# Designing a nanobody against quinol monooxygenase YgiN

The target is quinol monooxygenase YgiN from Rhizobium, or possibly one domain of it: MATNNNETAALAPTTYFIKFKVKPGKNADFEKAIGEVMDGVREKETGNVYCDLLRFPEDHQTYAIVERFKDVEASAIHAEGEHIETFKAAILKNDLLDGPPEVQDLAFIRSK

The starting nanobody, numbered sequentially along its chain, is: EVQLVESGGGLVQAGGSLRLSCVASGIIVSLHQLAWYRQPPGNERDWVATILGDMTFYADSVKGRFTVSRDNAKNTLYLQMNSLEPEDTATYYCWDYNSRIWGQGTLVTVSS

A model of the two together, with the target as the first chain:
Amino acid sequence: MATNNNETAALAPTTYFIKFKVKPGKNADFEKAIGEVMDGVREKETGNVYCDLLRFPEDHQTYAIVERFKDVEASAIHAEGEHIETFKAAILKNDLLDGPPEVQDLAFIRSK
Amino acid sequence: EVQLVESGGGLVQAGGSLRLSCVASGIIVSLHQLAWYRQPPGNERDWVATILGDMTFYADSVKGRFTVSRDNAKNTLYLQMNSLEPEDTATYYCWDYNSRIWGQGTLVTVSS
Repeated sequence: MATNNNETAALAPTTYFIKFKVKPGKNADFEKAIGEVMDGVREKETGNVYCDLLRFPEDHQTYAIVERFKDVEASAIHAEGEHIETFKAAILKNDLLDGPPEVQDLAFIRSK
Repeated sequence: EVQLVESGGGLVQAGGSLRLSCVASGIIVSLHQLAWYRQPPGNERDWVATILGDMTFYADSVKGRFTVSRDNAKNTLYLQMNSLEPEDTATYYCWDYNSRIWGQGTLVTVSS
């Protein structure tokens, strides 16, 4: 790993792709928990541009969130939100995940 | 400025134990998704363990032997490594998913 990665990380990305591996039998509980996060985003985060929950068609245990924020401040507000902390607690309490969330930063290029 | 500084590496005999530390500055350890990775000599960097809130996740090769934890007062991430094997020989890195910062690494050598 080169030191360039550390310098690049000083730039706060505004678009994320996040994968969740959900344990067998936990899909409904996961969808409820993440749905409450998305409700909180809709109700409280004026800086969110979009937040979509997706599932892989050939792997029903893998979900994705694709989300974009207006700027770095909006992203930080999201990351520190109470609905995110509630979600983390729900994942732990109900043992929902089959591994850590996989987070990828994406550069925004274009929307319609 | 975000910095992660690993320490605690060294030479240890097979079957022994070692505790690695990763002292963070510029972030709040309890709010971030943090991980340990390792790079065996001549190989790629491999995921070892992740902590997210009160959840912990482990690679199969280290389950039952390694424990990731944190001390919020010291803003420090730990990796307790027990029952060490020669195949655990590697440079160990801490990684912050939120800020995208790697530490500089600490070398662990396990002799037979």

The structures and outcomes described here are a model's predictions and have not been verified by experiment.

## CDR1 and CDR2 facing the target's helix and proline loop

Step 1 changes Q to I at position 33, in CDR1, and the variant is predicted to bind worse than the template, the best design so far and at present the starting sequence. The binder's Q33 hydrogen bonds to the backbone of target P101. Isoleucine has no polar group to offer and branches close to the main chain, so it may suit this spot poorly. The model cannot place the variant reliably, which leaves its contacts unknown.

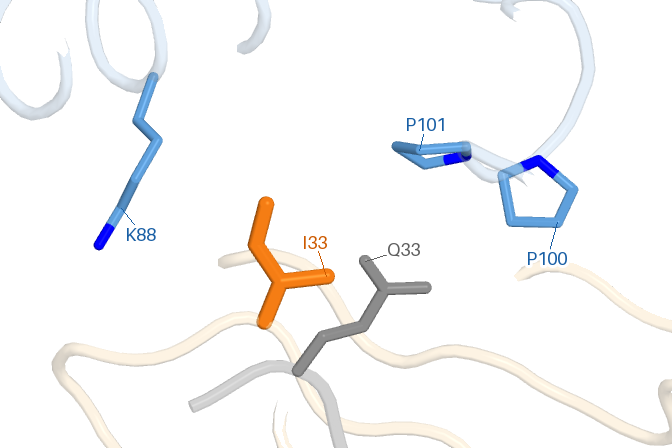
Q to I at position 33 near target K88, P100 and P101, with the old side chain gray, the new one orange and target residues blue. Throughout, dashed lines are the polar contacts of just the one model drawn; the text counts only contacts that most of the models share.

Step 2 is D to S at position 54, in CDR2: no predicted change in binding. The aspartate only grazes target L92. In a shifted pose, serine hydrogen bonds to target E85, and a backbone hydrogen bond links it to target K88. Binder Q33 and F57 also gain contacts, but binder R100 loses its hydrogen bond to the backbone of target V103. Gains and losses appear to cancel, and the template stays.

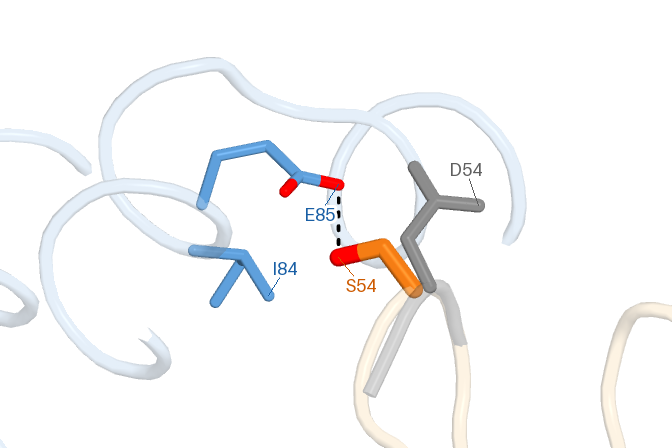
D to S at position 54 with target I84 and E85, the old binder overlaid on the new pose.

Step 3 changes M to W at position 55, and the modelled hold on the target is neither firmer nor looser than the template's. The methionine lies against target K88, I91 and L92. Tryptophan keeps K88 and I91, gives up L92 and reaches target F87 and P101. The pose moves, so that binder D54 forms a salt bridge with target K88 while binder L52 leaves target P101 and binder R100 leaves target V103. The larger ring seems to redistribute contact without improving it, and M55 is retained.

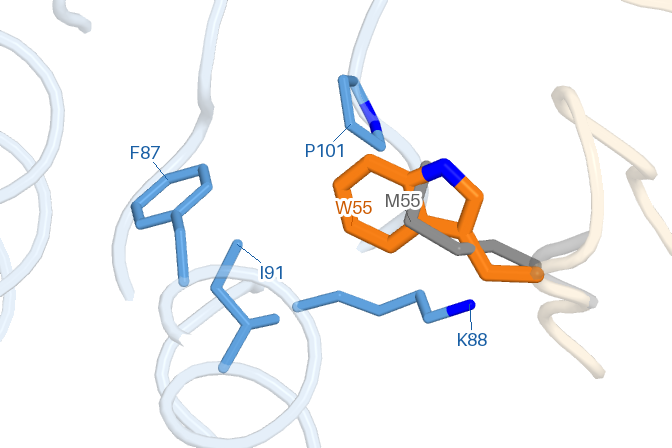
M to W at position 55 with target F87, K88, I91 and P101, the old binder overlaid on the new pose.

In step 4, D to I at position 54 confers diminished predicted binding. The aspartate hardly meets target L92, and the isoleucine variant has no dependable pose, so contacts do not explain the loss. Since serine is tolerated, this position may prefer a small polar side chain to a branched hydrophobic one.

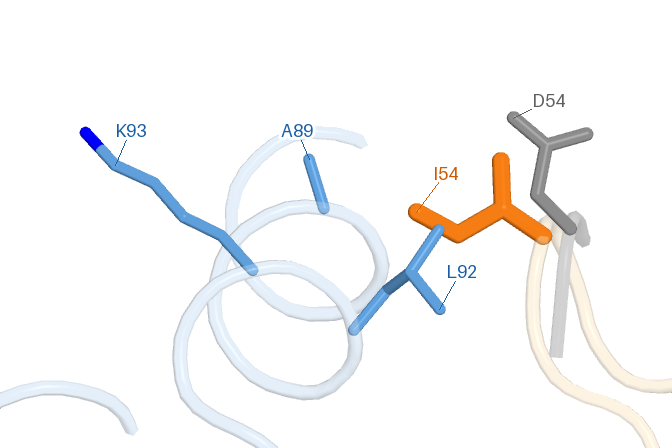
D to I at position 54, overlaid on the template's pose near target A89, L92 and K93.

Step 5 makes two CDR2 changes, L to Q at position 52 and D to W at position 54, which together are predicted to weaken binding. The binder's L52 rests on target K88 and P101, while its D54 sits at the rim by target L92. No convincing complex emerges for the variant. A polar amide on a nonpolar contact could be costly, as could a large ring at the rim, and this step cannot separate the two.

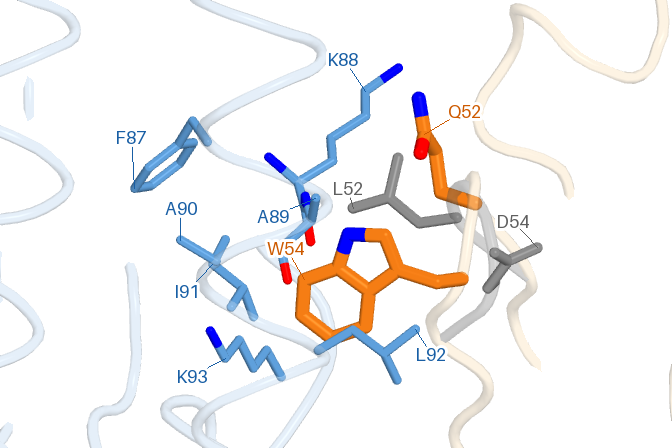
L to Q at position 52 and D to W at position 54, overlaid on the template's pose near target F87, K88, I91 and L92.

Carrying F to Y at position 57, the binder of step 6 is expected to bind worse than the template. The phenylalanine covers target G99 and P100, in a loop. Tyrosine adds only a hydroxyl, yet the model no longer settles on a pose. One possible reason is that the hydroxyl is shielded from water without finding a hydrogen-bond partner.

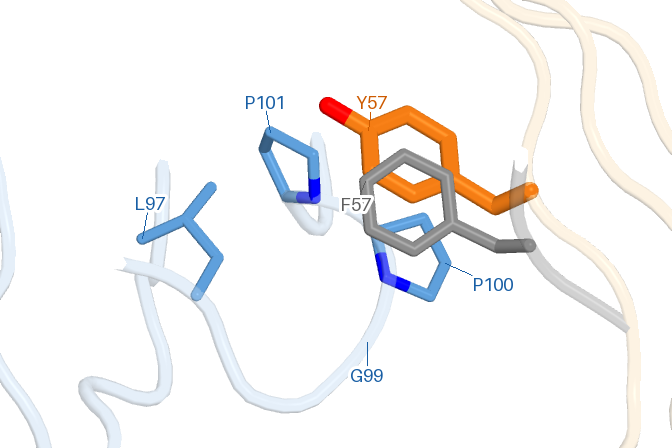
F to Y at position 57 beside target L97, G99, P100 and P101.

Step 7 is L to Y at position 52: a better binder, by prediction. Tyrosine touches the same target residues as leucine, K88 and P101, but a flat ring plausibly offers more surface to the lysine's hydrocarbon stem and the proline's ring. CDR1 engages further too. Binder L31 meets target E85 and makes a backbone hydrogen bond with target K88, and binder H32 hydrogen bonds to target E80. This variant becomes the template.

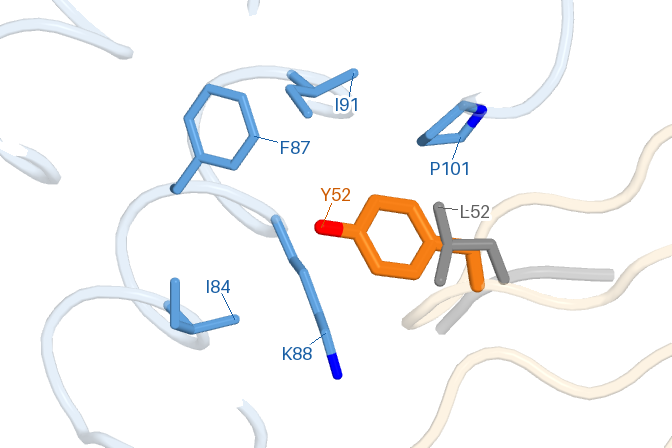
L to Y at position 52 among target I84, F87, K88, I91 and P101.

## The CDR loops along the proline loop and adjoining strand

Step 8 pairs D to F at position 54 with R to E at position 100, in CDR3, and the computed hold on the target is far looser. In the current template, binder D54 lies against target L92, and binder R100 both rests on target D105 and forms a salt bridge with it. The variant cannot be docked with confidence. Glutamate would set one negative charge against another, which is a likely penalty, but the phenylalanine may contribute as well.

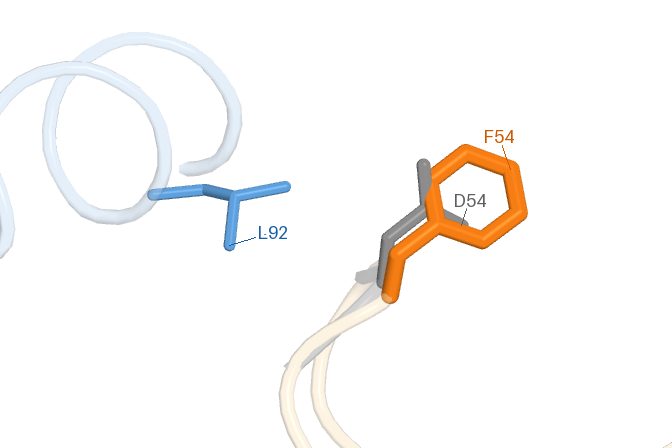
D to F at position 54, overlaid on the template's pose near target L92.

In step 9, S to I at position 30 together with F to Y at position 57 confers greatly diminished binding in the model. The binder's S30, in CDR1, only brushes target K88, and its F57 still covers target G99 and P100. The variant's pose is unresolved. The tyrosine is already unfavorable alone in step 6, on an earlier template, so the isoleucine's share is unknown.

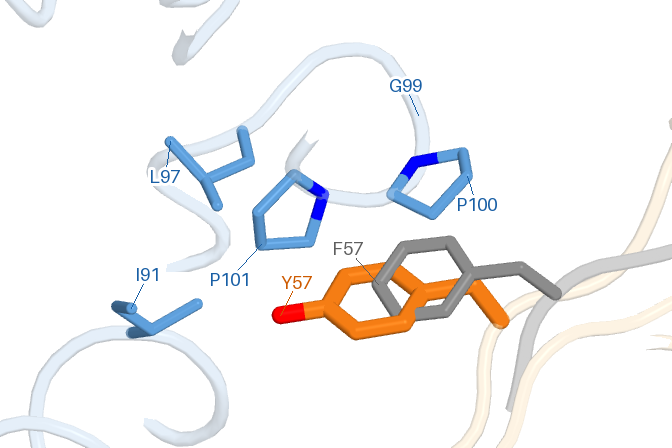
F to Y at position 57 near target I91, L97, G99, P100 and P101.

Step 10 makes the CDR1 change Q to R at position 33, which is predicted to weaken binding sharply. Here the glutamine both hydrogen bonds to the backbone of target P101 and leans on that residue. Arginine can donate hydrogen bonds, but it is longer and charged, and it yields no trustworthy pose. Taken with step 1, this suggests a site that suits a neutral polar side chain of moderate size.

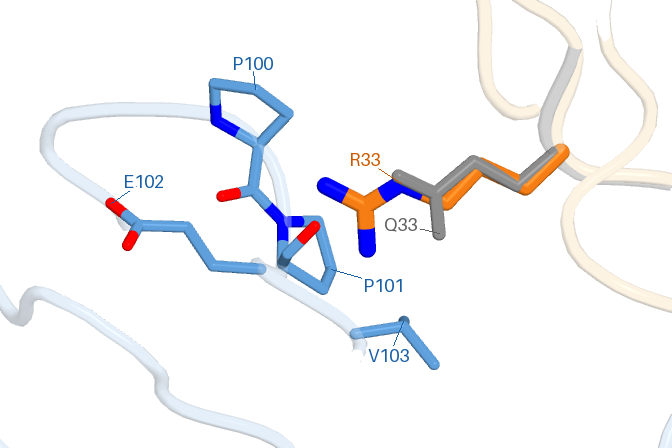
Q to R at position 33, overlaid on the template's pose near target P100, P101, E102 and V103.

With F to W at position 57 and Y to L at position 97, the binder of step 11 is predicted to bind better than the template. Tryptophan keeps target G99 and P100 and extends to target L97 and P101. In CDR3, the new leucine sits on target V103, as the tyrosine does before it. CDR1 pays a price, losing the hydrogen bonds from binder L31 and H32 to target K88 and E80, and the packing of binder Q33 on target P101.

Broader coverage of the loop is a plausible source of the gain, although neither change is tested alone. The result also suggests that bulk is not tyrosine's problem at position 57. Both changes enter the template.

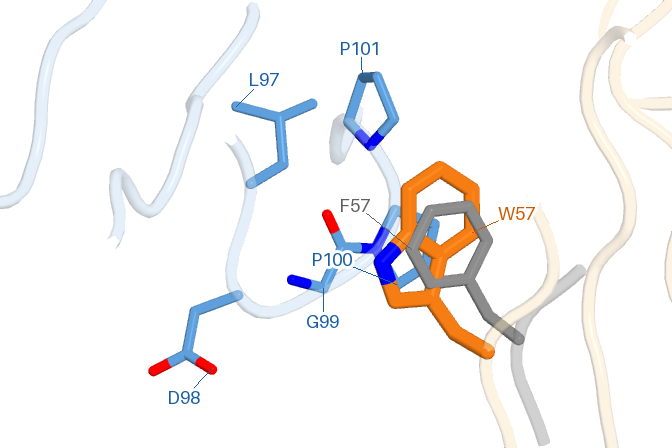
F to W at position 57 along the target loop from L97 to P101.

Step 12 combines W to F at position 57 with R to Q at position 100: a far worse binder, as modelled. The phenylalanine covers only target G99 and P100, surrendering target L97 and P101. The neutral glutamine loses the salt bridge and scarcely reaches target D105. Two parts of the interface thin out at once, so neither change can take all the blame.

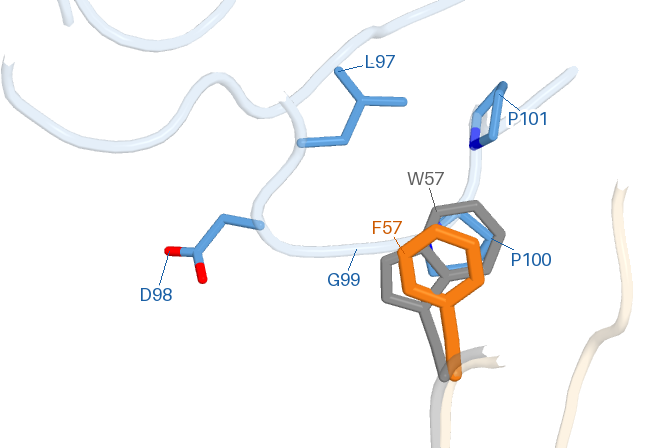
W to F at position 57 along the target loop from L97 to P101.

Step 13 changes G to K at position 53 and R to L at position 100, and the predicted hold is far looser than the template's. The binder's G53 makes only glancing contact with target K88, so a lysine there could bring crowding and a like charge. Leucine cannot replace the arginine's salt bridge to target D105. Both explanations remain inferences, because the model finds no reliable pose.

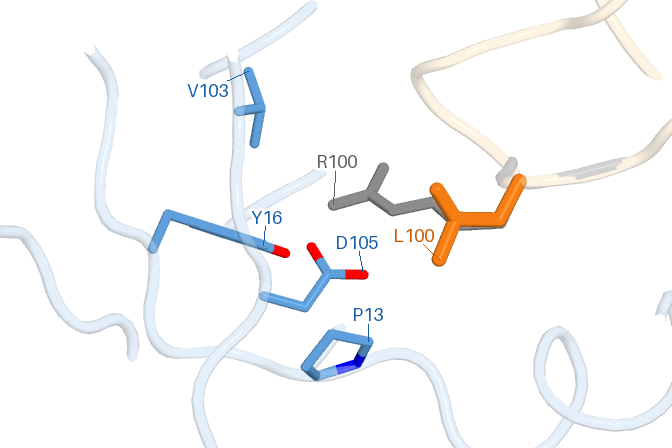
R to L at position 100, overlaid on the template's pose near target P13, Y16, V103 and D105.

In step 14, R to K at position 100 confers diminished predicted binding. Lysine preserves the salt bridge to target D105 but loses the packing that arginine adds. With the change made alone, we can infer that positive charge is only part of the requirement, and that arginine's broad, flat guanidinium group probably matters too. The template keeps R100.

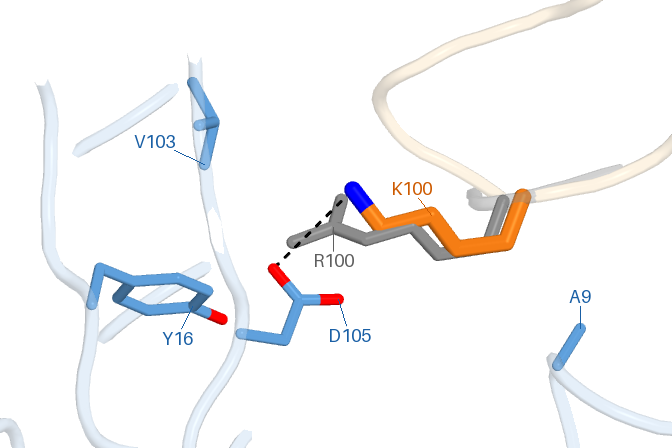
R to K at position 100 near target A9, Y16, V103 and D105.

## CDR2 around the target's K88

Step 15 makes the CDR2 change Y to W at position 52, which is predicted to strengthen binding greatly. Tryptophan retains target K88 and P101 and also reaches F87 and I91 on the target's helix. Binder H32 regains its hydrogen bond to target E80 and rests against it. Meanwhile, binder Q33 loses its hydrogen bond to target P101, so that bond is evidently dispensable here, and binder W57 releases target L97.

The progression from leucine through tyrosine to tryptophan suggests that this hydrophobic patch between helix and loop rewards a large aromatic surface. W52 joins the template.

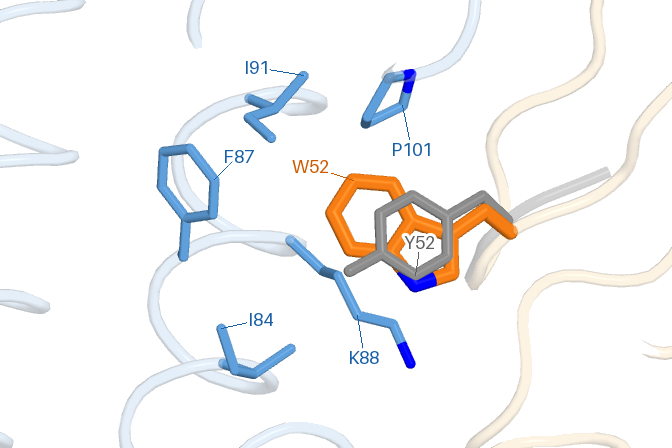
Y to W at position 52 among target I84, F87, K88, I91 and P101.

Carrying G to W at position 53, the binder of step 16 is expected to bind far worse than the template. Where glycine only skims target K88, tryptophan presses on target E85 and K88, and binder D54 picks up target L92. However, binder S30 loses its backbone hydrogen bond with target K88, and binder L31 comes away from target E80 and E85. The ring appears to displace CDR1 from the helix, and losing glycine's flexibility may also strain CDR2. G53 stays.

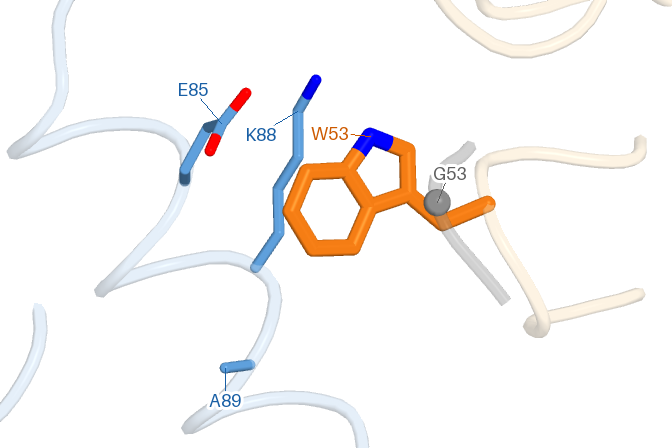
G to W at position 53 beside target E85, K88 and A89.

## The interface as a whole

The best design is the template from step 15, with the sequence: EVQLVESGGGLVQAGGSLRLSCVASGIIVSLHQLAWYRQPPGNERDWVATIWGDMTWYADSVKGRFTVSRDNAKNTLYLQMNSLEPEDTATYYCWDLNSRIWGQGTLVTVSS

It differs from the start by L to W at position 52, F to W at position 57 and Y to L at position 97. It is predicted to bind far better than the start, and the model is confident of its interface.

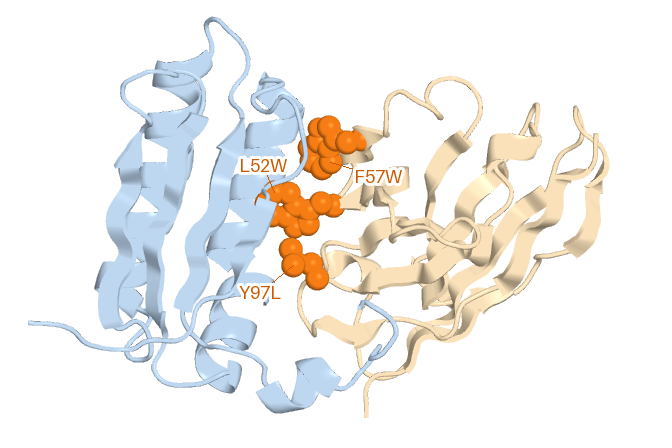
The whole final complex, with the target pale blue, the binder pale orange and the side chains that differ from the start as orange spheres.

The predictions favor a hydrophobic, aromatic center. Tryptophan at binder position 52 spans target F87, K88, I91 and P101, with binder M55 alongside on the helix. Binder W57 covers target G99 and P100, and binder L97 meets target V103, though these two are supported only as a pair. Binder W47 and T50 also rest on target P100.

Around this center, the predictions favor arginine at binder position 100, opposite target D105. Binder S30, L31 and H32 hold target K88, E85 and E80 through hydrogen bonds and packing. Binder R45, I101 and W102 contact the target's N-terminal segment, but no step tests them.

The modelled results favor keeping glutamine at binder position 33, glycine at 53, and a small polar residue such as aspartate or serine at 54. They argue against isoleucine or arginine at 33, tryptophan at 53, isoleucine at 54, tyrosine at 57, and replacing arginine at 100, even with lysine.